Mutating a nanobody against an AsnC-family transcriptional regulator

The starting design was a nanobody of 113 residues, and the modelling could not place it on its target with any confidence. That target was an AsnC-family transcriptional regulator from Alphaproteobacteria, or possibly one domain of it.

Target sequence: MSITEKDDQLINVLRENARMSVTDIASTLGVSRSTAQKRLEKIEEAGVISSYTVVLSEAYQKARVRAHISVTLDAKKTHSVIAKIKDNTSVEEIHSVSGDYDLIVIVSSTTVEMLDKAIDGLIEIDGVERTSTAVILSTKLKR

Starting nanobody: QVQLVESGGGLVQPGRSLRLSCAASGYTGIYHRMAWYRQAPGKQRELVASISLFGSTTYADSVKGRFTISRDNGKNTVYLQMNSLKPEDTAVYYCNVMYKDYWGQGTQVTVSS

The predicted pose of the binder on its target:
């Protein structure tokens, strides 16, 4: 499906506020509600919009408790381990690294109890051999 | 390679106390959760207590109020304070990096009059 200028206008409206009603989208674009609805459905059905999600505030992110986990793993199980780590919703980042460890994983939760459980869940994954856990007390710089 | 070395076991009378120590060597990192297990003759190895890096603990019902697990991250060492010992506490005690098949030789605790 090729993107028309009119489809791009709709996409740009959604980039500003994805929670707009179809009626408000139509009003913004200067078209009928039925036209806006049809364009939106086409764009979604064509897979141009892969998903809708949220961007969390920096204040919310700073209030969370976070940990840095260095992981070694069984090379034969690398794919399955990474897949299981990705399923953990407390995981924010997974990095393949050089040196004595294979991965660095950043985990975040709203409470220490939830963080504790999330880390336990990672460590018990079959194929995770060694870990080293450090609590992130504060972030001094993020660019 | 990580080595776990348990110490502090012995023969004691009922009602007395022992303090077990577990030193981890050959590892520069900090394990998140460390545990004590025990195995009595003819029985399965059972979890006695665990402690996380954050100080969150679990205890088997049979030892609650009598045993206290603690850790010193600076020395990479885990302790089990065992008070009010009973004959049913007789076992070999093992420390373990929880969820890993990594065990020491264990230390024998015998509670007998």
């Amino acid at each position: 499906m090729s993107i028309t200028e009119k489809d791009d206008q709709l996409i740009n409206v959604l980039r500003e506020n994805a929670r707009m009603s179809v009626t408000d989208i139509a009003s913004t674009l200067g078209v009928s509600r039925s036209t806006a609805q049809k364009r939106l459905e086409k764009i979604e059905e064509a897979g141009v919009i892969s998903s809708y999600t949220v961007v969390l505030s920096e204040a919310y992110q700073k209030a969370r408790v976070r940990a840095h986990i260095s992981v070694t793993l069984d090379a034969k199980k690398t794919h399955s381990v990474i897949a299981k780590i990705k399923d953990n919703t407390s995981v924010e980042e997974i990095h393949s690294v050089s040196g004595d460890y294979d991965l660095i994983v950043i985990v975040s939760s709203t409470t220490v109890e939830m963080l504790d459980k999330a880390i336990d869940g990672l460590i018990e994954i079959d194929g995770v051999e060694r870990t080293s856990t450090a609590v992130i007390l504060s972030t001094k710089l993020k660019r | 390679q990580v080595q776990l070395v348990e110490s502090g076991g012995g023969l004691v009378q009922p009602g007395r106390s022992l303090r077990l120590s577990c030193a981890a060597s050959g590892y520069t990192g900090i394990y998140h959760r460390m545990a004590w297990y025990r195995q009595a003759p003819g029985k399965q190895r059972e979890l006695v207590a665990s402690i996380s890096l954050f100080g969150s603990t679990t205890y088997a019902d049979s030892v609650k109020g009598r045993f206290t697990i603690s850790r010193d991250n600076g020395k990479n060492t885990v302790y089990l304070q065992m008070n009010s010992l009973k004959p049913e506490d007789t076992a070999v005690y093992y420390c373990n990096v929880m969820y890993k098949d990594y065990w020491g030789q264990g230390t024998q605790v015998t509670v007998s009059s």

All the structures and binding effects described here were computed, and none was measured. Residues are numbered sequentially along each chain, not by an antibody scheme. Every mutation was in the nanobody, and each variant was compared with the parent sequence, meaning the best design up to that point.

1. Binding after Ile30 to Asp, in CDR1, was predicted to be stronger. The nanobody now settled against a strand of the target. Asp30 made a backbone-to-backbone hydrogen bond with the target's Thr131, lay against Ser132, and hydrogen-bonded to the backbone of Thr133. An exposed strand offers polar backbone groups, and a short carboxylate can probably engage them as isoleucine cannot. This variant became the parent sequence.

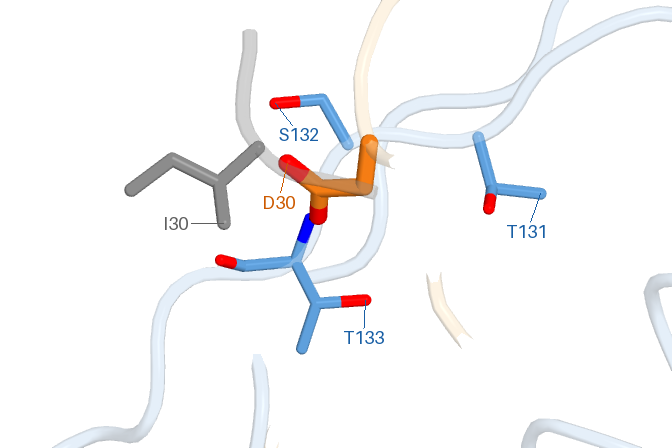
Ile30 to Asp beside Thr131, Ser132 and Thr133, with the old side chain in gray, the new one in orange and the target's residues in blue. Throughout, dashed lines are the polar contacts of just the one model drawn; some don't hold up in repeat predictions, and the text doesn't count them.

2. For Arg33 to Lys in CDR1 with Ser56 to Gly in CDR2, the computed call was that binding went down. Arg33 had formed salt bridges with Asp116 and Asp120 on a target helix, and had also rested against Asp120. Lysine kept the salt bridges but lost the packing, while Gly56 gave up serine's faint contact with Asp116. Small gains at the nanobody's Asp30 and His32 did not compensate. Arginine's broad, flat tip may have fitted better, though either mutation could have been responsible. Neither was kept.

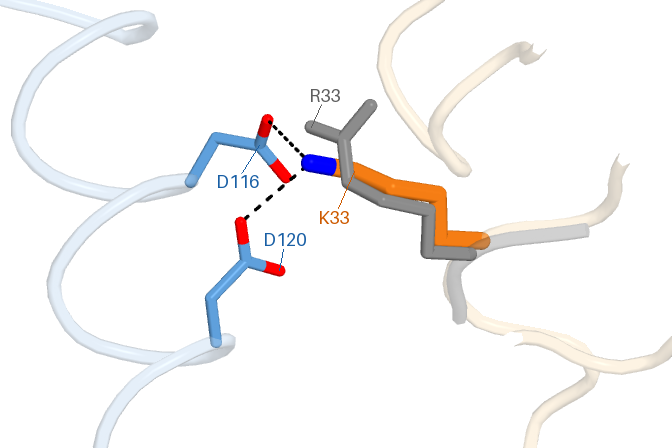
Arg33 to Lys, with the target's Asp116 and Asp120.

3. When Asp30 to Met was introduced, the predicted verdict for binding was severe impairment. Aspartate had held the target strand from Thr131 to Thr133, and with methionine the nanobody had no reliable placement. Both hydrophobic residues seen at this position had now behaved alike, which suggested that the strand needed a polar partner. Asp30 stayed.

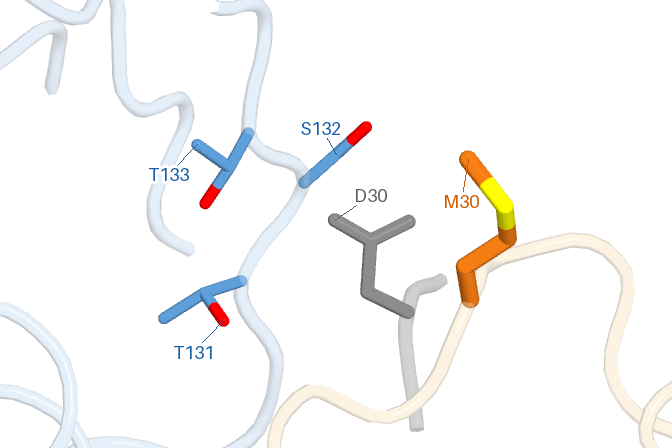
Asp30 to Met, laid onto the parent's pose near the target's Thr131, Ser132 and Thr133.

4. As for Thr28 to Leu and His32 to Val, both in CDR1, modelled binding suffered badly. Thr28 had only grazed the target's Arg130, but His32 had hydrogen-bonded to Asp116 and lain against Ile119 and Ile123. The variant could not be positioned with confidence. Valine is shorter than histidine and has no polar group, making it the likelier cause, although the two mutations were not separated. The parent sequence stood.

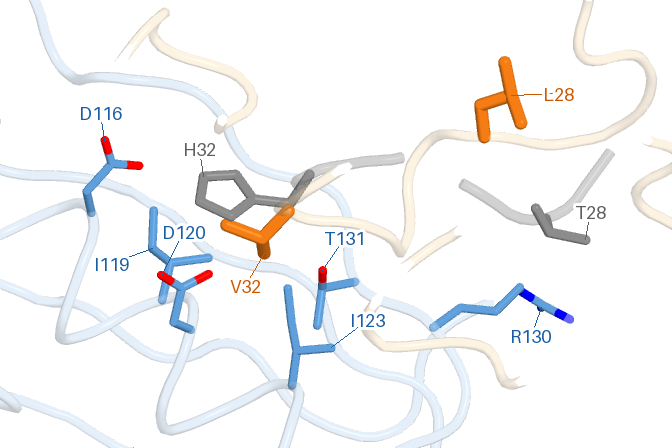
His32 to Val and Thr28 to Leu, laid onto the parent's pose, with target residues including Asp116, Ile119, Ile123 and Arg130.

5. Binding after Tyr99 to Val and Lys100 to Gln, in CDR3, was expected to be much weaker. Tyr99 had covered Asp120, Ile123 and Glu124 on the target helix, and Lys100 had hydrogen-bonded to the backbone of Ile123 and of Val128 in the following loop. No convincing binding mode remained. Valine probably could not span the same surface, and glutamine lacked the charge that draws lysine toward backbone carbonyls. The pair was discarded.

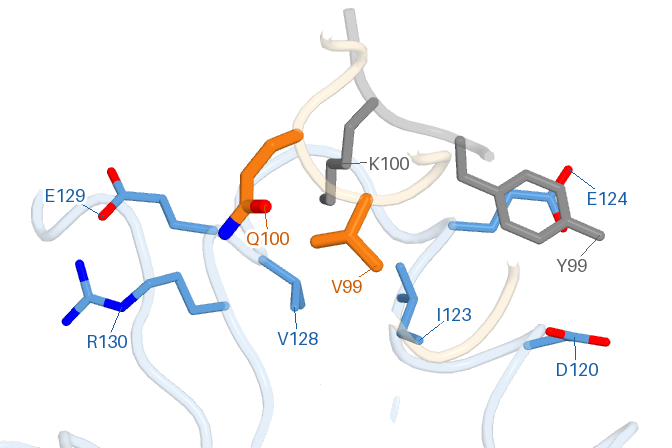
Tyr99 to Val and Lys100 to Gln, laid onto the parent's pose, with target residues including Asp120, Ile123, Glu124 and Val128.

6. For Thr28 to Asp in CDR1 with Ser52 to Ala in CDR2, the computed call was that binding went up. Where threonine had just brushed the target's Arg130, Asp28 formed a salt bridge with it and added a hydrogen bond through its own backbone. Ala52 replaced serine's hydrogen bond to Asp116 with simple packing. The nanobody's His32 shifted its hydrogen bond to the backbone of Asp116, and Asp30 now leaned on Thr131. Charge pairing was a plausible source of the gain, but the alanine may have contributed. Both mutations entered the parent sequence.

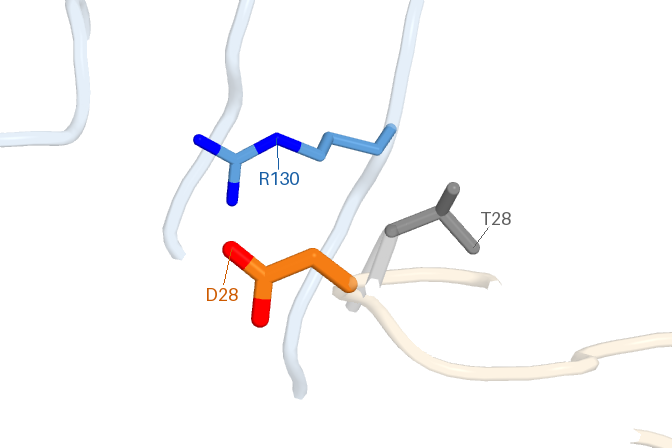
Thr28 to Asp, with the target's Arg130.

7. When Asp28 to Tyr and Tyr99 to Arg were introduced, the predicted verdict was a large impairment. Tyr28 kept the backbone hydrogen bond to the target's Arg130 but not the salt bridge. Arg99 gained a salt bridge with Glu124 and still touched Ile123, but left Asp120. Meanwhile, the nanobody's Tyr27 lost its hydrogen bond to the backbone of Glu129, and His32 lost its hold on Asp116. The new charge pair apparently could not offset a loosened CDR1, and neither mutation was retained.

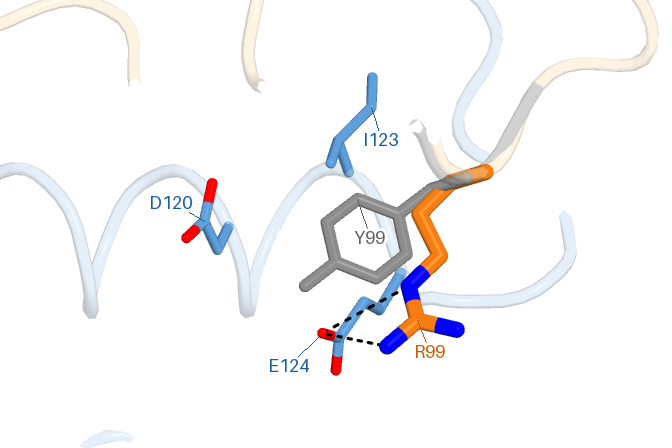
Tyr99 to Arg, with the target's Asp120, Ile123 and Glu124.

8. On the matter of Tyr27 to Thr and Arg33 to Leu, both in CDR1, modelled binding suffered greatly. Tyr27 had hydrogen-bonded to the backbone of the target's Glu129 and rested on Arg130, while Arg33 had paired with Asp120. The variant found no dependable position. Threonine probably lacked tyrosine's reach, and leucine offered no charge to the acidic helix, so either could have done the damage. The parent sequence was unchanged.

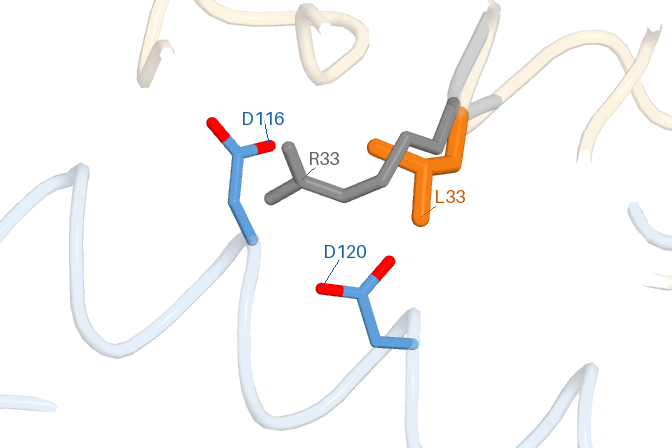
Arg33 to Leu, laid onto the parent's pose near the target's Asp116 and Asp120.

9. Binding after Leu53 to Glu and Ser56 to Arg, in CDR2, was predicted to be far weaker. Leu53 had made only glancing contact with the target's Asp116 and Thr133. Ser56 by now sat against Glu113 and Asp116, hydrogen-bonding to the latter through both backbone and side chain. With the mutations, the placement became uncertain. Glutamate may have been repelled by Asp116, and arginine, despite its suitable charge, may have been too large for serine's place. Both were dropped.

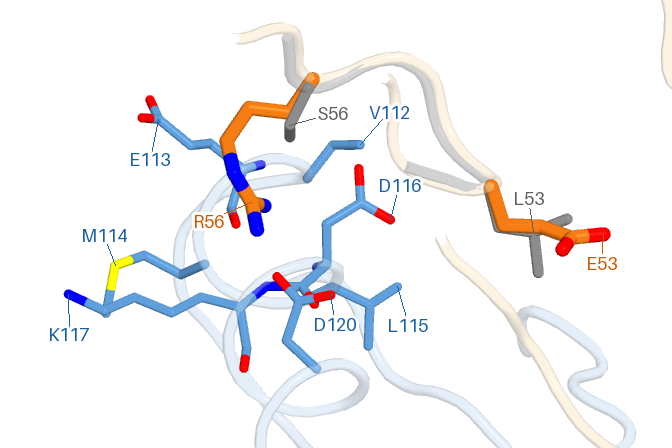
Ser56 to Arg and Leu53 to Glu, laid onto the parent's pose, with the target's residues Val112 to Lys117 and Asp120.

10. For Arg33 to Tyr alone, the computed call was that binding went sharply down. Arginine had both touched the target's Asp120 and formed a salt bridge with it, whereas the tyrosine variant did not dock convincingly. This single mutation showed that the position mattered in its own right, and suggested that bulk and a hydroxyl could not replace a positive charge. Arg33 stayed.

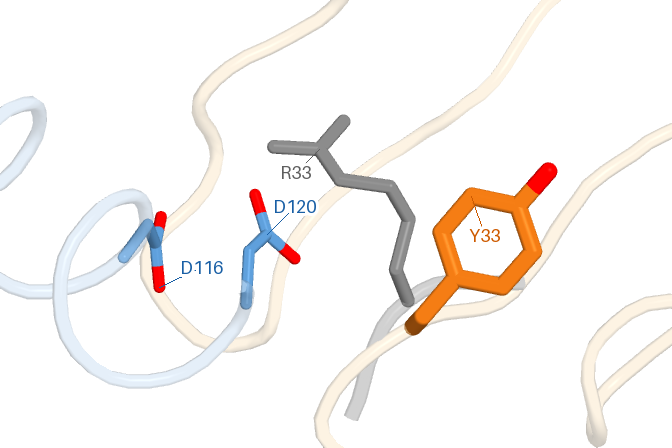
Arg33 to Tyr, laid onto the parent's pose near the target's Asp116 and Asp120.

11. When Tyr31 to Phe in CDR1 and Leu53 to Gln in CDR2 were introduced, the predicted verdict was improvement. Position 31 had no lasting contact with the target before or after. Gln53 brushed Asp116 and Thr133, as leucine had, and also just reached Ile119. Such light contacts did not explain the gain, nor show which mutation produced it. Both were carried into the parent sequence.

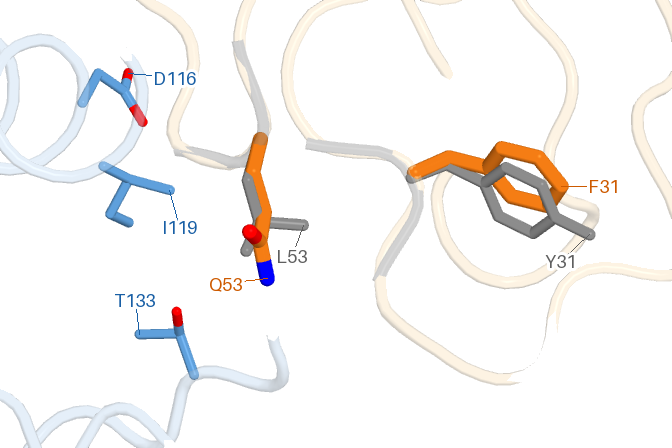
Leu53 to Gln and Tyr31 to Phe, with the target's Asp116, Ile119 and Thr133.

12. As for Gln53 to Leu with Lys100 to Arg, modelled binding suffered. Restoring leucine removed the light touch on the target's Ile119. Lys100 had been hydrogen-bonding to the backbone of Val128, and arginine extended this to the backbones of Ile123 and Glu129. The extra hydrogen bonds therefore did not make a better design. The result was consistent with glutamine being useful at 53, but arginine might have carried its own cost. The variant was set aside.

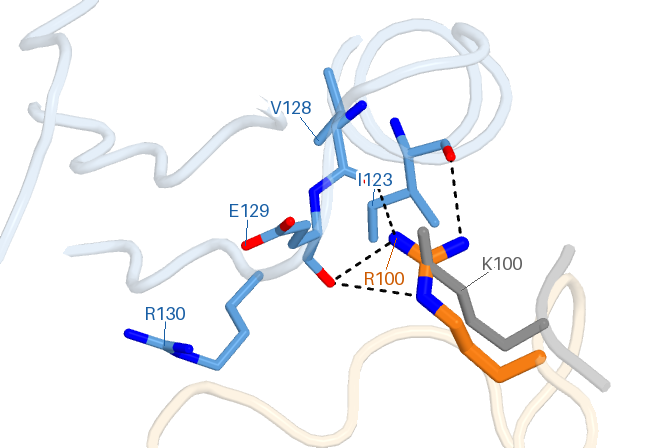
Lys100 to Arg, with the target's Ile123, Val128, Glu129 and Arg130.

13. Binding after Gly29 to Leu in CDR1 and Tyr99 to Pro in CDR3 was expected to be much weaker. Gly29 had skimmed the target's Arg130 and Thr131, and Tyr99 had lain across Asp120, Ile123 and Glu124. The modelling no longer settled on a trustworthy arrangement. Leucine may have crowded the strand, while proline removed the aromatic ring and may have bent CDR3. Neither was adopted.

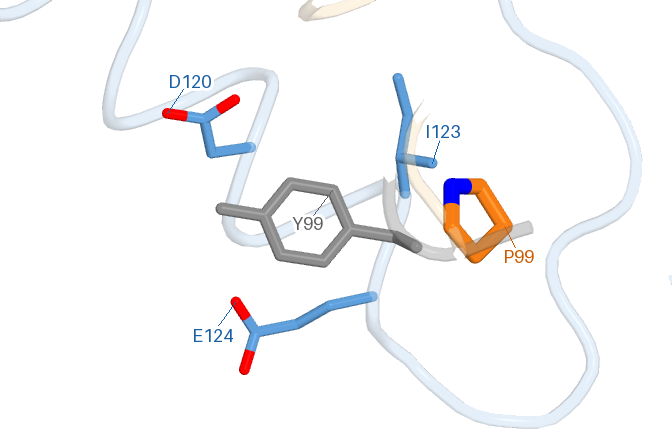
Tyr99 to Pro, laid onto the parent's pose near the target's Asp120, Ile123 and Glu124.

14. For His32 to Tyr with Tyr99 to His, the computed call was that binding fell steeply. His32 had nestled among the target's Asp116, Ile119, Asp120 and Ile123, hydrogen-bonding to Asp120 and to the backbone of Asp116. Tyr99 had covered the adjoining stretch of helix. Exchanging the rings left no secure fit. Tyrosine may have been too long for the first site, or histidine too small for the second. The parent sequence was kept.

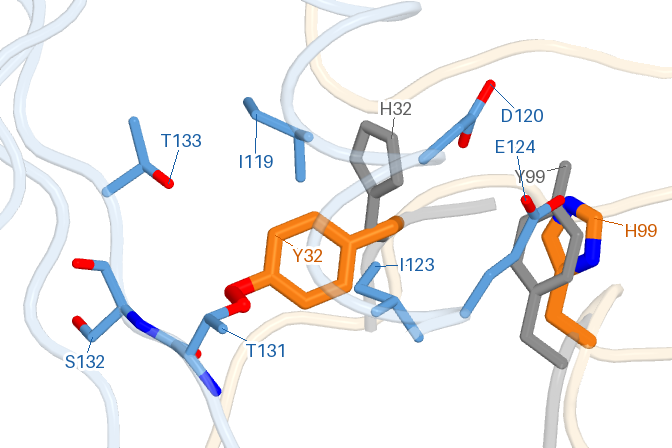
His32 to Tyr and Tyr99 to His, with target residues including Ile119, Asp120, Ile123 and Glu124.

15. When Arg33 to His was introduced alone, the predicted verdict was severe impairment. The parent's salt bridge and packing with the target's Asp120 gave way to an unresolved placement. Histidine is shorter and mostly uncharged at neutral pH. Of the replacements tried here, only lysine had preserved a clear binding mode, which pointed to a need for both reach and positive charge. Arginine remained.

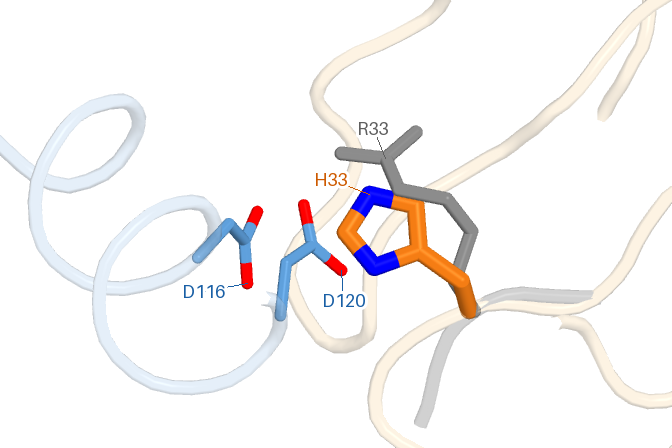
Arg33 to His, laid onto the parent's pose near the target's Asp116 and Asp120.

16. On the matter of Asp28 to Phe in CDR1 and Gly55 to Asp in CDR2, modelled binding suffered heavily. In this parent, Asp28 had touched the target's Arg130 and hydrogen-bonded to it through its own backbone, without the earlier salt bridge. Phenylalanine kept only the packing, and the nanobody's Tyr27 again lost its bond to Glu129. Gly55 had made a backbone hydrogen bond to Asp116, which Asp55 merely grazed, perhaps because like charges repelled. Neither mutation was kept.

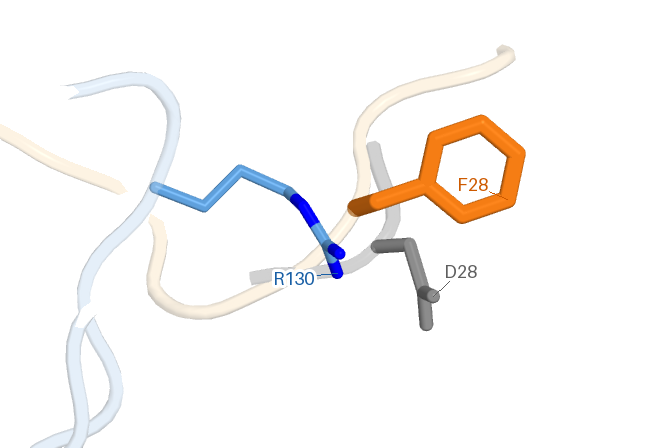
Asp28 to Phe, with the target's Arg130.

The best design overall was variant 11, which carried Thr28 to Asp, Tyr31 to Phe, Ile30 to Asp, Ser52 to Ala and Leu53 to Gln. It was predicted to bind far better than the starting design, although its modelled interface was only moderately confident.

Final nanobody: QVQLVESGGGLVQPGRSLRLSCAASGYDGDFHRMAWYRQAPGKQRELVASIAQFGSTTYADSVKGRFTISRDNGKNTVYLQMNSLKPEDTAVYYCNVMYKDYWGQGTQVTVSS

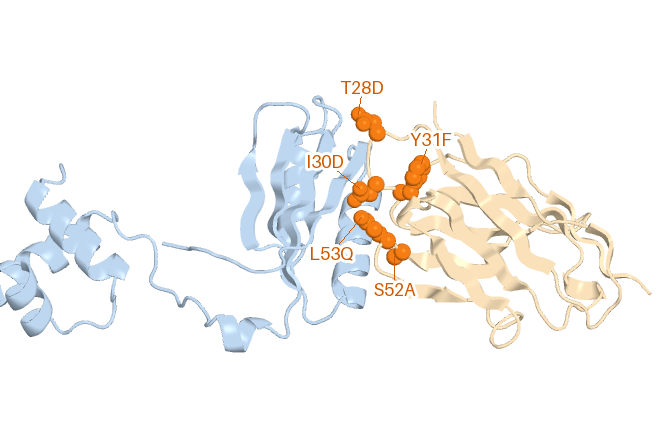
The whole final complex, with the target in pale blue, the nanobody in pale orange and the side chains that differ from the start as orange spheres.

What the predictions favored was a binder that gripped both the target's strand, from Glu129 to Val135, and its acidic helix, from Glu113 to Glu124. Along the strand, they favored a short, polar aspartate at nanobody position 30, the one gain traced to a single mutation. Beside it were Asp28 and Tyr27 facing Arg130, with a compact Gly29 between the aspartates.

On the helix, they favored the long, positive Arg33 at the target's Asp120, the small polar ring of His32 near Ile119 and Ile123, and the broad ring of Tyr99, with Lys100 reaching the backbone of Val128. Around the target's Asp116, they favored small CDR2 residues, namely Ala52, Gly55 and Ser56, and a neutral Gln53. The nanobody's Phe54, which was never varied, packed against Leu115, Ile119, Thr133 and Val135, spanning helix and strand.

The predictions argued most directly against hydrophobic residues at position 30 and uncharged ones at 33. Less directly, because the mutations came in pairs, they argued against aromatic rings at 28, replacing His32 or Tyr99, and adding acidic or bulky side chains to CDR2 near the target's Asp116.